Student: The target is the JHE-like toxin PirA from Pseudomonas aeruginosa: MEEKNSETQLIDRDADQVVSESPQGEKSVMQVRADLMVPAHQSAQGARWDTPIIPEIHPSYYVSNSGPADIVRAIFYWSHSFTSKWFEYSDVTVARGATERLSAPGNSLYYSKVVVFNDTDKPAYVSVSVAR

The starting binder is an antibody Fv: VH: EVKLVESGGGLVAPGGSLKLSCAASGFIFSKYEMSWVRQTPEKRLEWVAYITSPNGETYYPDTVKGRFTISRDNAKNTLYLQMSSLKSEDTAIYYCIRLARGIFYWGQGTTLTVSS VL: DVLMTQTPLSLPVSLGDQASISCRSSQTLDDDDDESYLEWYLQKPGQSPKLLIYRVSNRASGVPDRFSGSGSGTDFTLKISRVEAEDLGVYYCFQAFDGQMTFGGGTKLEIK

Where is the site?

Tutor: It spans the target's Ser79 to Trp86 loop, nearby loop residues such as Pro55 and Tyr110, and adjoining strands. Antibody residues carry H: or L: and are numbered sequentially along each chain; target residues have no prefix. All structures and binding outcomes here are computed, not measured.

Student: The start has no reliable pose, so no contacts can be assigned. Does the H:K31Y, H:S53A, L:M101A variant bind more tightly?

Tutor: No, less tightly, by prediction. These CDR-H1, CDR-H2 and CDR-L3 substitutions leave the pose uncertain, so contacts offer no explanation.

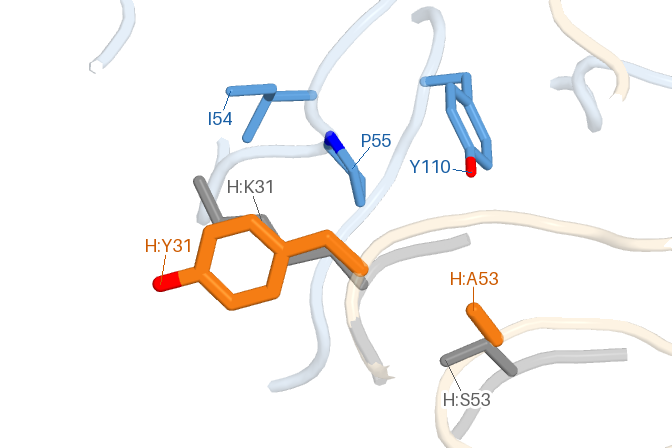
H:K31Y and H:S53A near Pro55 and Tyr110, with old side chains gray, new ones orange and target residues blue. Here and below, any dashes link polar atoms that lie close in one sampled model; some don't hold up in repeat predictions, and the text doesn't count them.

Student: Do H:Y32M in CDR-H1, H:R101S in CDR-H3 and framework L:Y54R, also without assignable contacts, impair binding?

Tutor: Yes, predicted binding is impaired. Again there is no dependable pose to interpret.

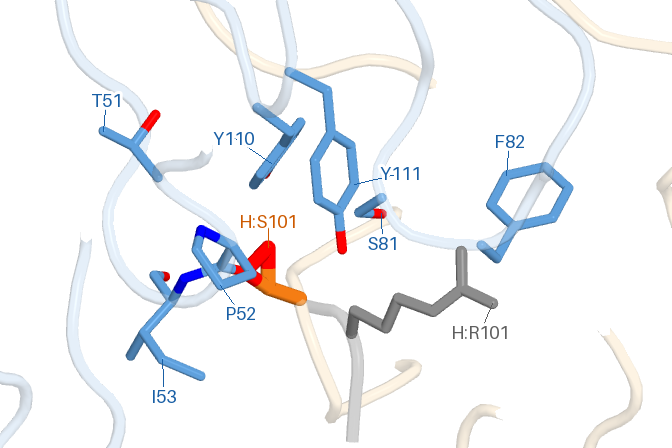
H:R101S near Pro52, Phe82 and Tyr111.

Student: Do H:K31N and H:E33L in CDR-H1, with L:Y54Q, make that unplaced antibody a better or a worse binder?

Tutor: A worse one, as modelled, and still without a settled position. The start remains the running best.

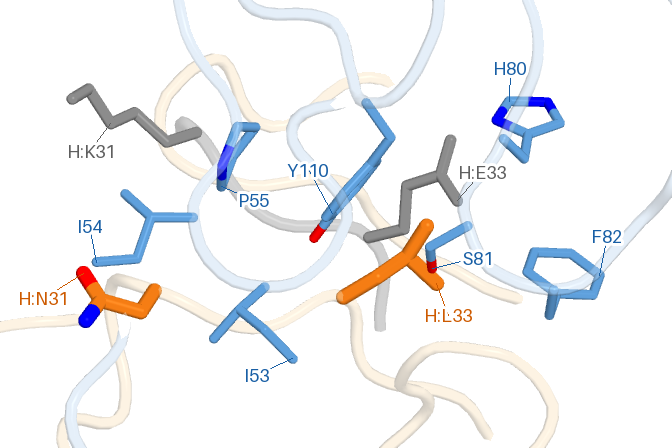
H:E33L and H:K31N near Pro55, His80 and Ser81.

Student: Is binding preserved, improved or reduced following H:Y50L in CDR-H2 and L:G99L in CDR-L3, where contacts are likewise unknown?

Tutor: Improved, in the prediction, and this becomes the running best. A credible pose appears, with both leucines against Phe82. They probably form a hydrophobic pocket for its ring between the two chains, though their contributions cannot be separated.

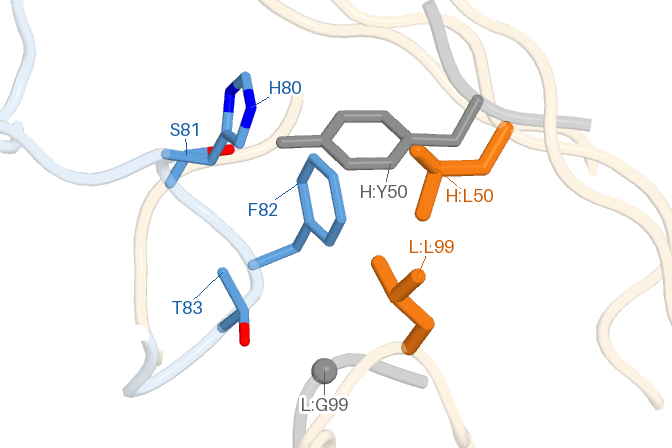
L:G99L and H:Y50L near His80 and Phe82.

Student: In CDR-H3, H:Leu99 now contacts Phe82 and hydrogen-bonds through its backbone to Tyr110, while H:Ile103 contacts Ile53. In CDR-L1, L:Asp31 grazes Ser84. Do H:L99I, H:I103V and L:D31R strengthen, weaken or preserve binding?

Tutor: They weaken it, by this estimate, and the pose becomes unreliable. Even conservative hydrophobic swaps alter shape and might spoil the fit, but the long, positive arginine could equally be responsible.

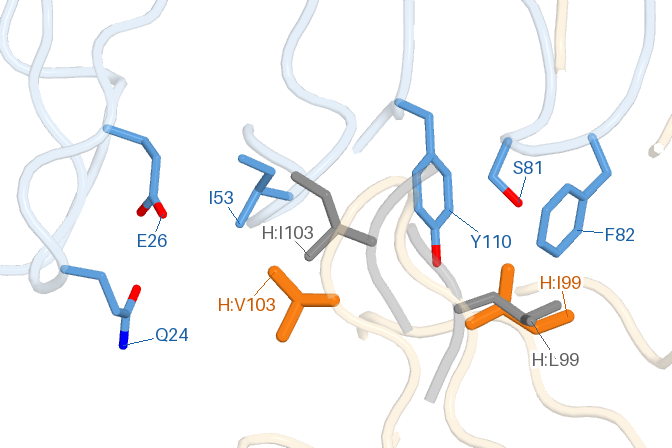
H:L99I and H:I103V near Ile53, Phe82 and Tyr110.

Student: H:Lys31 only brushes Pro55, Ser108 and Tyr110, and CDR-H2's H:Asn55 and H:Glu57 have no steady partners. Does the H:K31W, H:N55G, H:E57Y variant bind more tightly than the running best?

Tutor: Yes, it is predicted to, and all three carry forward. H:Trp31 lies against Pro55, Ile57 and Ser108, with a backbone hydrogen bond to Ser108. H:Tyr57 meets Trp78, H:Gly55 makes no lasting contact, and H:Tyr59 gains a hydrogen bond to His80. The rings plausibly bury more nonpolar surface. Tyrosine at H:31 brought no gain earlier, but had different companions and no settled pose.

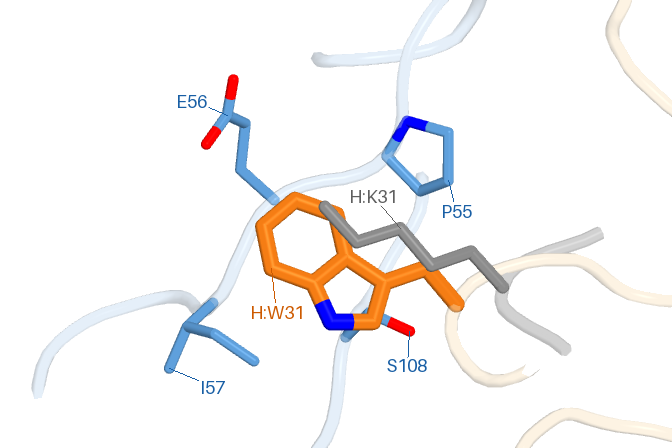
H:K31W near Pro55, Ile57 and Ser108.

Student: H:Arg101 rests on Pro52, with a hydrogen bond between their backbones; L:Ser61 in CDR-L2 has no regular contact. Do H:R101D and L:S61T impair binding?

Tutor: Yes, severely in the prediction, and no trustworthy pose remains. The aspartate is the likelier cause, since it shortens a contacting side chain and reverses its charge.

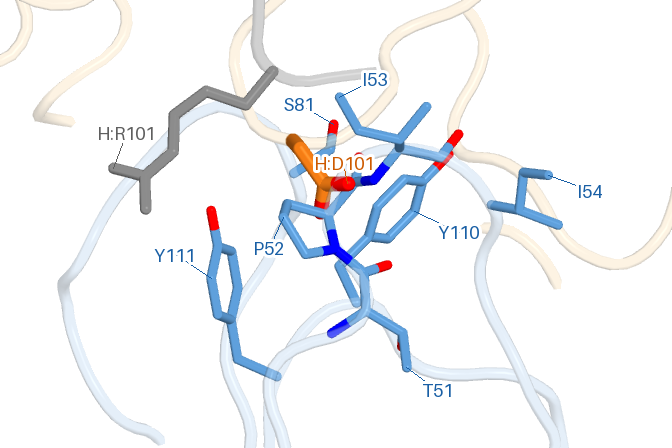
H:R101D laid onto the earlier pose, near Pro52 and Tyr111.

Student: L:Asp31 grazes Ser84, while in CDR-L3, L:Ala96 contacts Phe82 and L:Phe97 contacts Ser84. Do L:D31N, L:A96K and L:F97Y make a better or a worse binder?

Tutor: A better one, as computed, and it is the new running best. L:Asn31 rests on Ser84 and hydrogen-bonds to its backbone. L:Lys96 bonds to Ser84 backbone to backbone, and L:Tyr97 does so with Ser84 and Lys85, also lying against Lys85. The pose shifts: H:Trp31 trades Ser108 for Ile53, Ile54 and a backbone bond to Tyr110, and H:Tyr32 leaves Pro55. Better pairing with the target loop's backbone probably helps, so the CDR-L3 side chains may act by positioning their own loop.

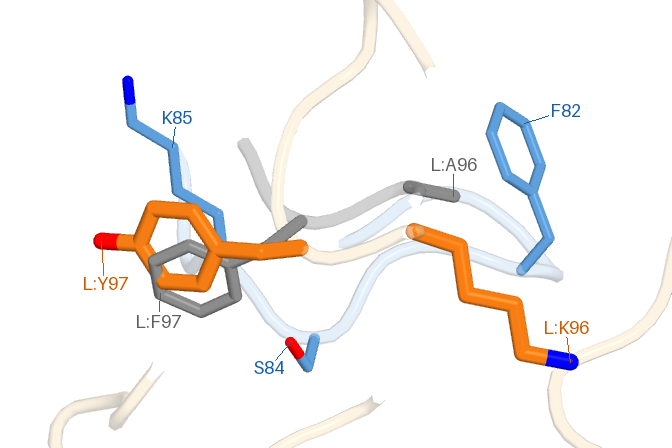
L:F97Y and L:A96K near Phe82, Ser84 and Lys85, with the old binder laid onto the new pose.

Student: In CDR-L1, L:Ser36 has no steady partner and L:Tyr37 contacts Ser84. What happens to binding following L:S36I and L:Y37F?

Tutor: Predicted binding improves, and both are kept. The pose adjusts, L:Phe37 covers Thr83 as well as Ser84, and L:Asn31 reaches Trp86. Dropping the hydroxyl may let the ring sit closer, although L:Ile36, itself without steady contact, could help indirectly.

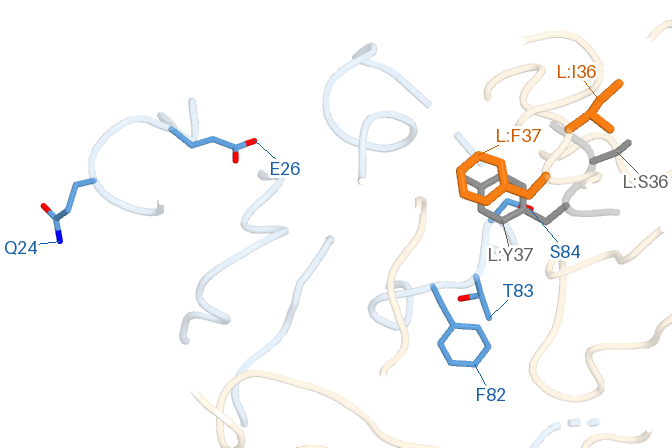
L:Y37F and L:S36I near Thr83 and Ser84.

Student: L:Lys96 has its backbone bond to Ser84, and L:Leu99 now leans on His80. What is your estimate for L:K96V with L:L99N?

Tutor: Binding weakens greatly, by this estimate, with no convincing pose. Beta-branched valine may disturb the backbone pairing, and asparagine puts a polar group where leucine provided packing.

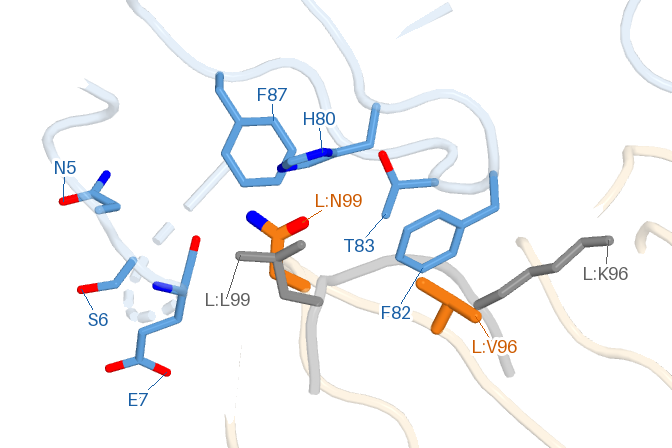
L:L99N and L:K96V laid onto the earlier pose, near His80 and Phe82.

Student: Neither H:Ile28 in CDR-H1 nor H:Gly56 in CDR-H2 steadily touches the target. Does the H:I28T, H:G56S variant bind more tightly?

Tutor: Yes, more tightly in the model, making it the running best. Neither new residue has a steady contact, but the pose shifts and L:Tyr97 gains packing on Ser84. The contacts do not really explain this gain.

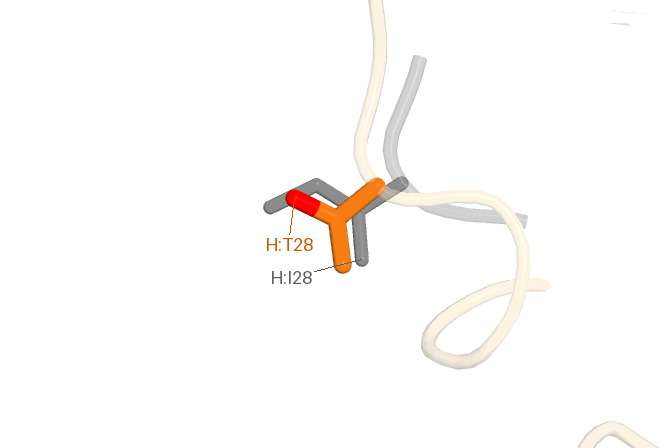
H:I28T, with no target residue close enough to draw.

Student: H:Ser53 skims Pro55 and Tyr110, and L:Met101 contacts Phe82. Do H:S53Y and L:M101D impair binding?

Tutor: Yes, predicted binding falls sharply. H:Tyr53 does pack against Pro55, Ser108 and Tyr110, but L:Asp101 hardly reaches Phe82. H:Glu33 loses packing on Ser81, L:Phe37 leaves Thr83, and L:Tyr97 loses its backbone bond to Ser84. A charge beside Phe82 is probably costly, or the bulky tyrosine may push the binder off the loop.

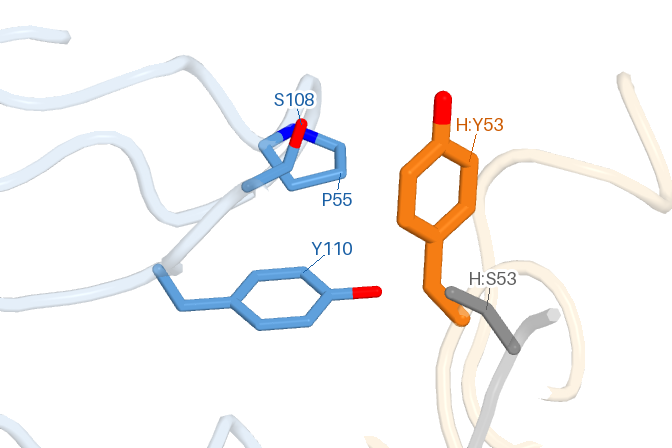
H:S53Y near Pro55, Ser108 and Tyr110.

Student: H:Arg101 now hydrogen-bonds to Ser79 and the backbones of Ser81 and Thr83, and contacts Phe82 and Tyr111, despite the like charge of nearby Arg48. L:Leu99 touches His80 and Phe82; L:Glu35 in CDR-L1 has no steady partner. Do H:R101N, L:E35Y and L:L99T make a better or a worse binder?

Tutor: A much worse one, as modelled, in a different pose. H:Asn101 has only packing and a backbone bond with Pro52. L:Thr99 just brushes Phe82, and L:Tyr35 grazes Asp50, Thr83 and Tyr111. The two shorter side chains probably cannot hold the loop as arginine and leucine do.

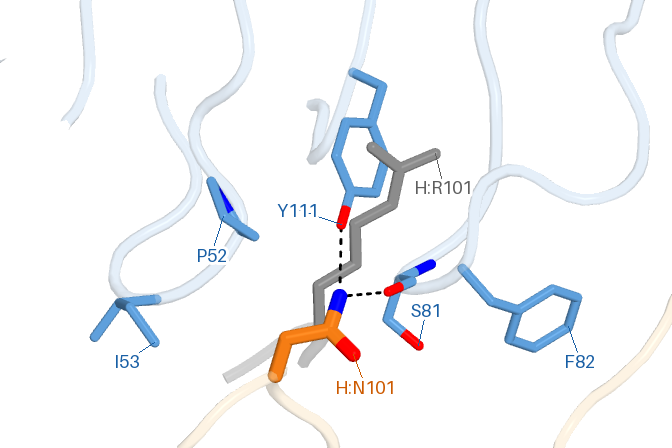
H:R101N near Pro52, Ser81 and Phe82, with the old binder laid onto the new pose.

Student: H:Glu33 hydrogen-bonds to His80 and Ser81, including the serine's backbone, and packs against both and Tyr110. L:Phe37 covers Thr83 and Ser84. Is binding preserved, improved or reduced following H:E33M and L:F37Q?

Tutor: Greatly reduced, by prediction, and the pose is no longer dependable. Methionine cannot reproduce the carboxylate's hydrogen bonds, and glutamine lacks the flat ring. Either loss might suffice.

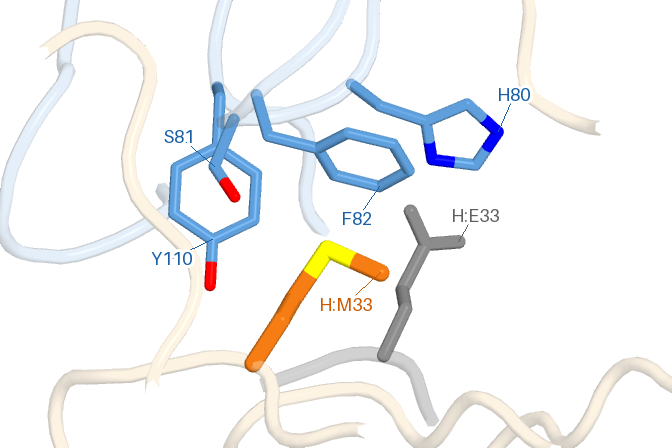
H:E33M near His80, Ser81 and Tyr110.

Student: In CDR-L1, L:Asp33 forms salt bridges with Arg48 and Lys113, and both hydrogen-bonds to and rests on Trp86. H:Arg101 holds the loop, and L:Met101 contacts Phe82. Do H:R101P, L:D33E and L:M101R strengthen, weaken or preserve binding?

Tutor: They weaken it greatly, by this estimate. H:Pro101 touches Pro52, Ser81, Tyr110 and Tyr111 but makes no hydrogen bonds. L:Glu33 keeps the salt bridges and loses Trp86, while L:Arg101 still meets Phe82. As the pose shifts, H:Trp31 slips from Ile53, Ile54 and Tyr110 back to Ser108. The added packing apparently cannot replace the lost polar contacts.

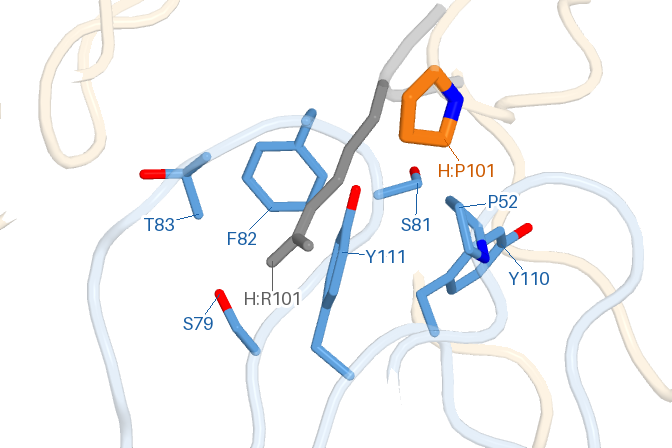
H:R101P near Ser79, Phe82 and Tyr111.

Student: With L:Lys96 paired to Ser84's backbone and L:Met101 against Phe82, does the L:K96V, L:M101F variant bind more tightly?

Tutor: No, far less tightly in the prediction. Both new residues contact Phe82, but the bond from L:96 to Ser84 goes. In the shifted pose H:Tyr59 bonds to His80 and L:Leu99 reaches Phe87, yet H:Arg101 loses Ser79, Phe82 and Thr83. Crowding around Phe82 may displace the arginine. Both variants with L:Val96 fare badly, though neither isolates it.

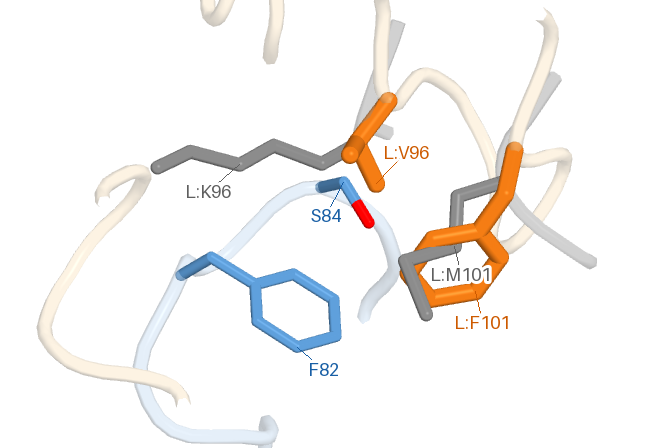
L:K96V and L:M101F near Phe82 and Ser84.

Student: H:Arg101 has its hydrogen-bond network, and L:Asn31 bonds to Ser84's backbone while touching Ser84 and Trp86. Do H:R101M and L:N31T impair binding?

Tutor: Yes, predicted binding is badly impaired, leaving no reliable pose. Methionine offers length without arginine's hydrogen-bond donors, and threonine may not reach where the asparagine amide does.

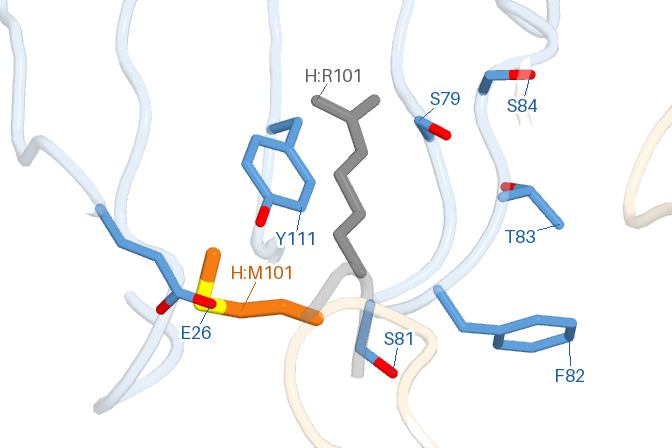
H:R101M laid onto the earlier pose, near Ser79, Phe82 and Thr83.

Student: Which design is best overall?

Tutor: The one completed by H:I28T and H:G56S, with a confident modelled interface and far better predicted binding than the start. It also carries H:K31W, H:Y50L, H:N55G, H:E57Y, L:D31N, L:S36I, L:Y37F, L:A96K, L:F97Y and L:G99L.

Its sequence is: VH: EVKLVESGGGLVAPGGSLKLSCAASGFTFSWYEMSWVRQTPEKRLEWVALITSPGSYTYYPDTVKGRFTISRDNAKNTLYLQMSSLKSEDTAIYYCIRLARGIFYWGQGTTLTVSS VL: DVLMTQTPLSLPVSLGDQASISCRSSQTLDNDDDEIFLEWYLQKPGQSPKLLIYRVSNRASGVPDRFSGSGSGTDFTLKISRVEAEDLGVYYCFQKYDLQMTFGGGTKLEIK

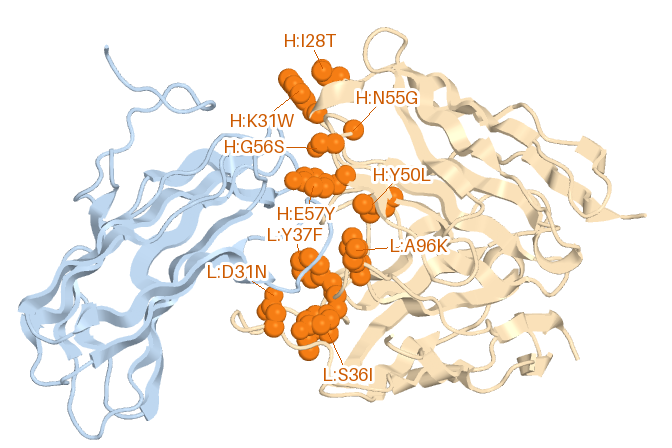
The whole final complex, target pale blue and binder pale orange, with side chains that differ from the start as orange spheres.

Student: What does this target want from a binder?

Tutor: The predictions favor enclosing Phe82 with H:Leu50, H:Leu99, H:Phe104, L:Leu99 and L:Met101, and hydrogen-bonding along its loop. H:Glu33 serves His80 and Ser81, H:Arg101 serves Ser79, Ser81 and Thr83, and L:Asn31 and the backbones of L:Lys96 and L:Tyr97 serve Ser84 and Lys85. Around the edge they favor acids, L:Asp33 facing Arg48 and Lys113 and L:Asp98 facing Lys85, and rings, H:Trp31 on Ile53 to Pro55, H:Tyr59 on His80 and L:Phe37 on Thr83 and Ser84.

They disfavor replacing H:Arg101 or H:Glu33, valine at L:96, small polar residues at L:99, and charge or an aromatic ring at L:101. Since substitutions came in groups, each single-position preference is an inference, but extra packing repeatedly fails to compensate in the models when hydrogen bonds to the loop are lost.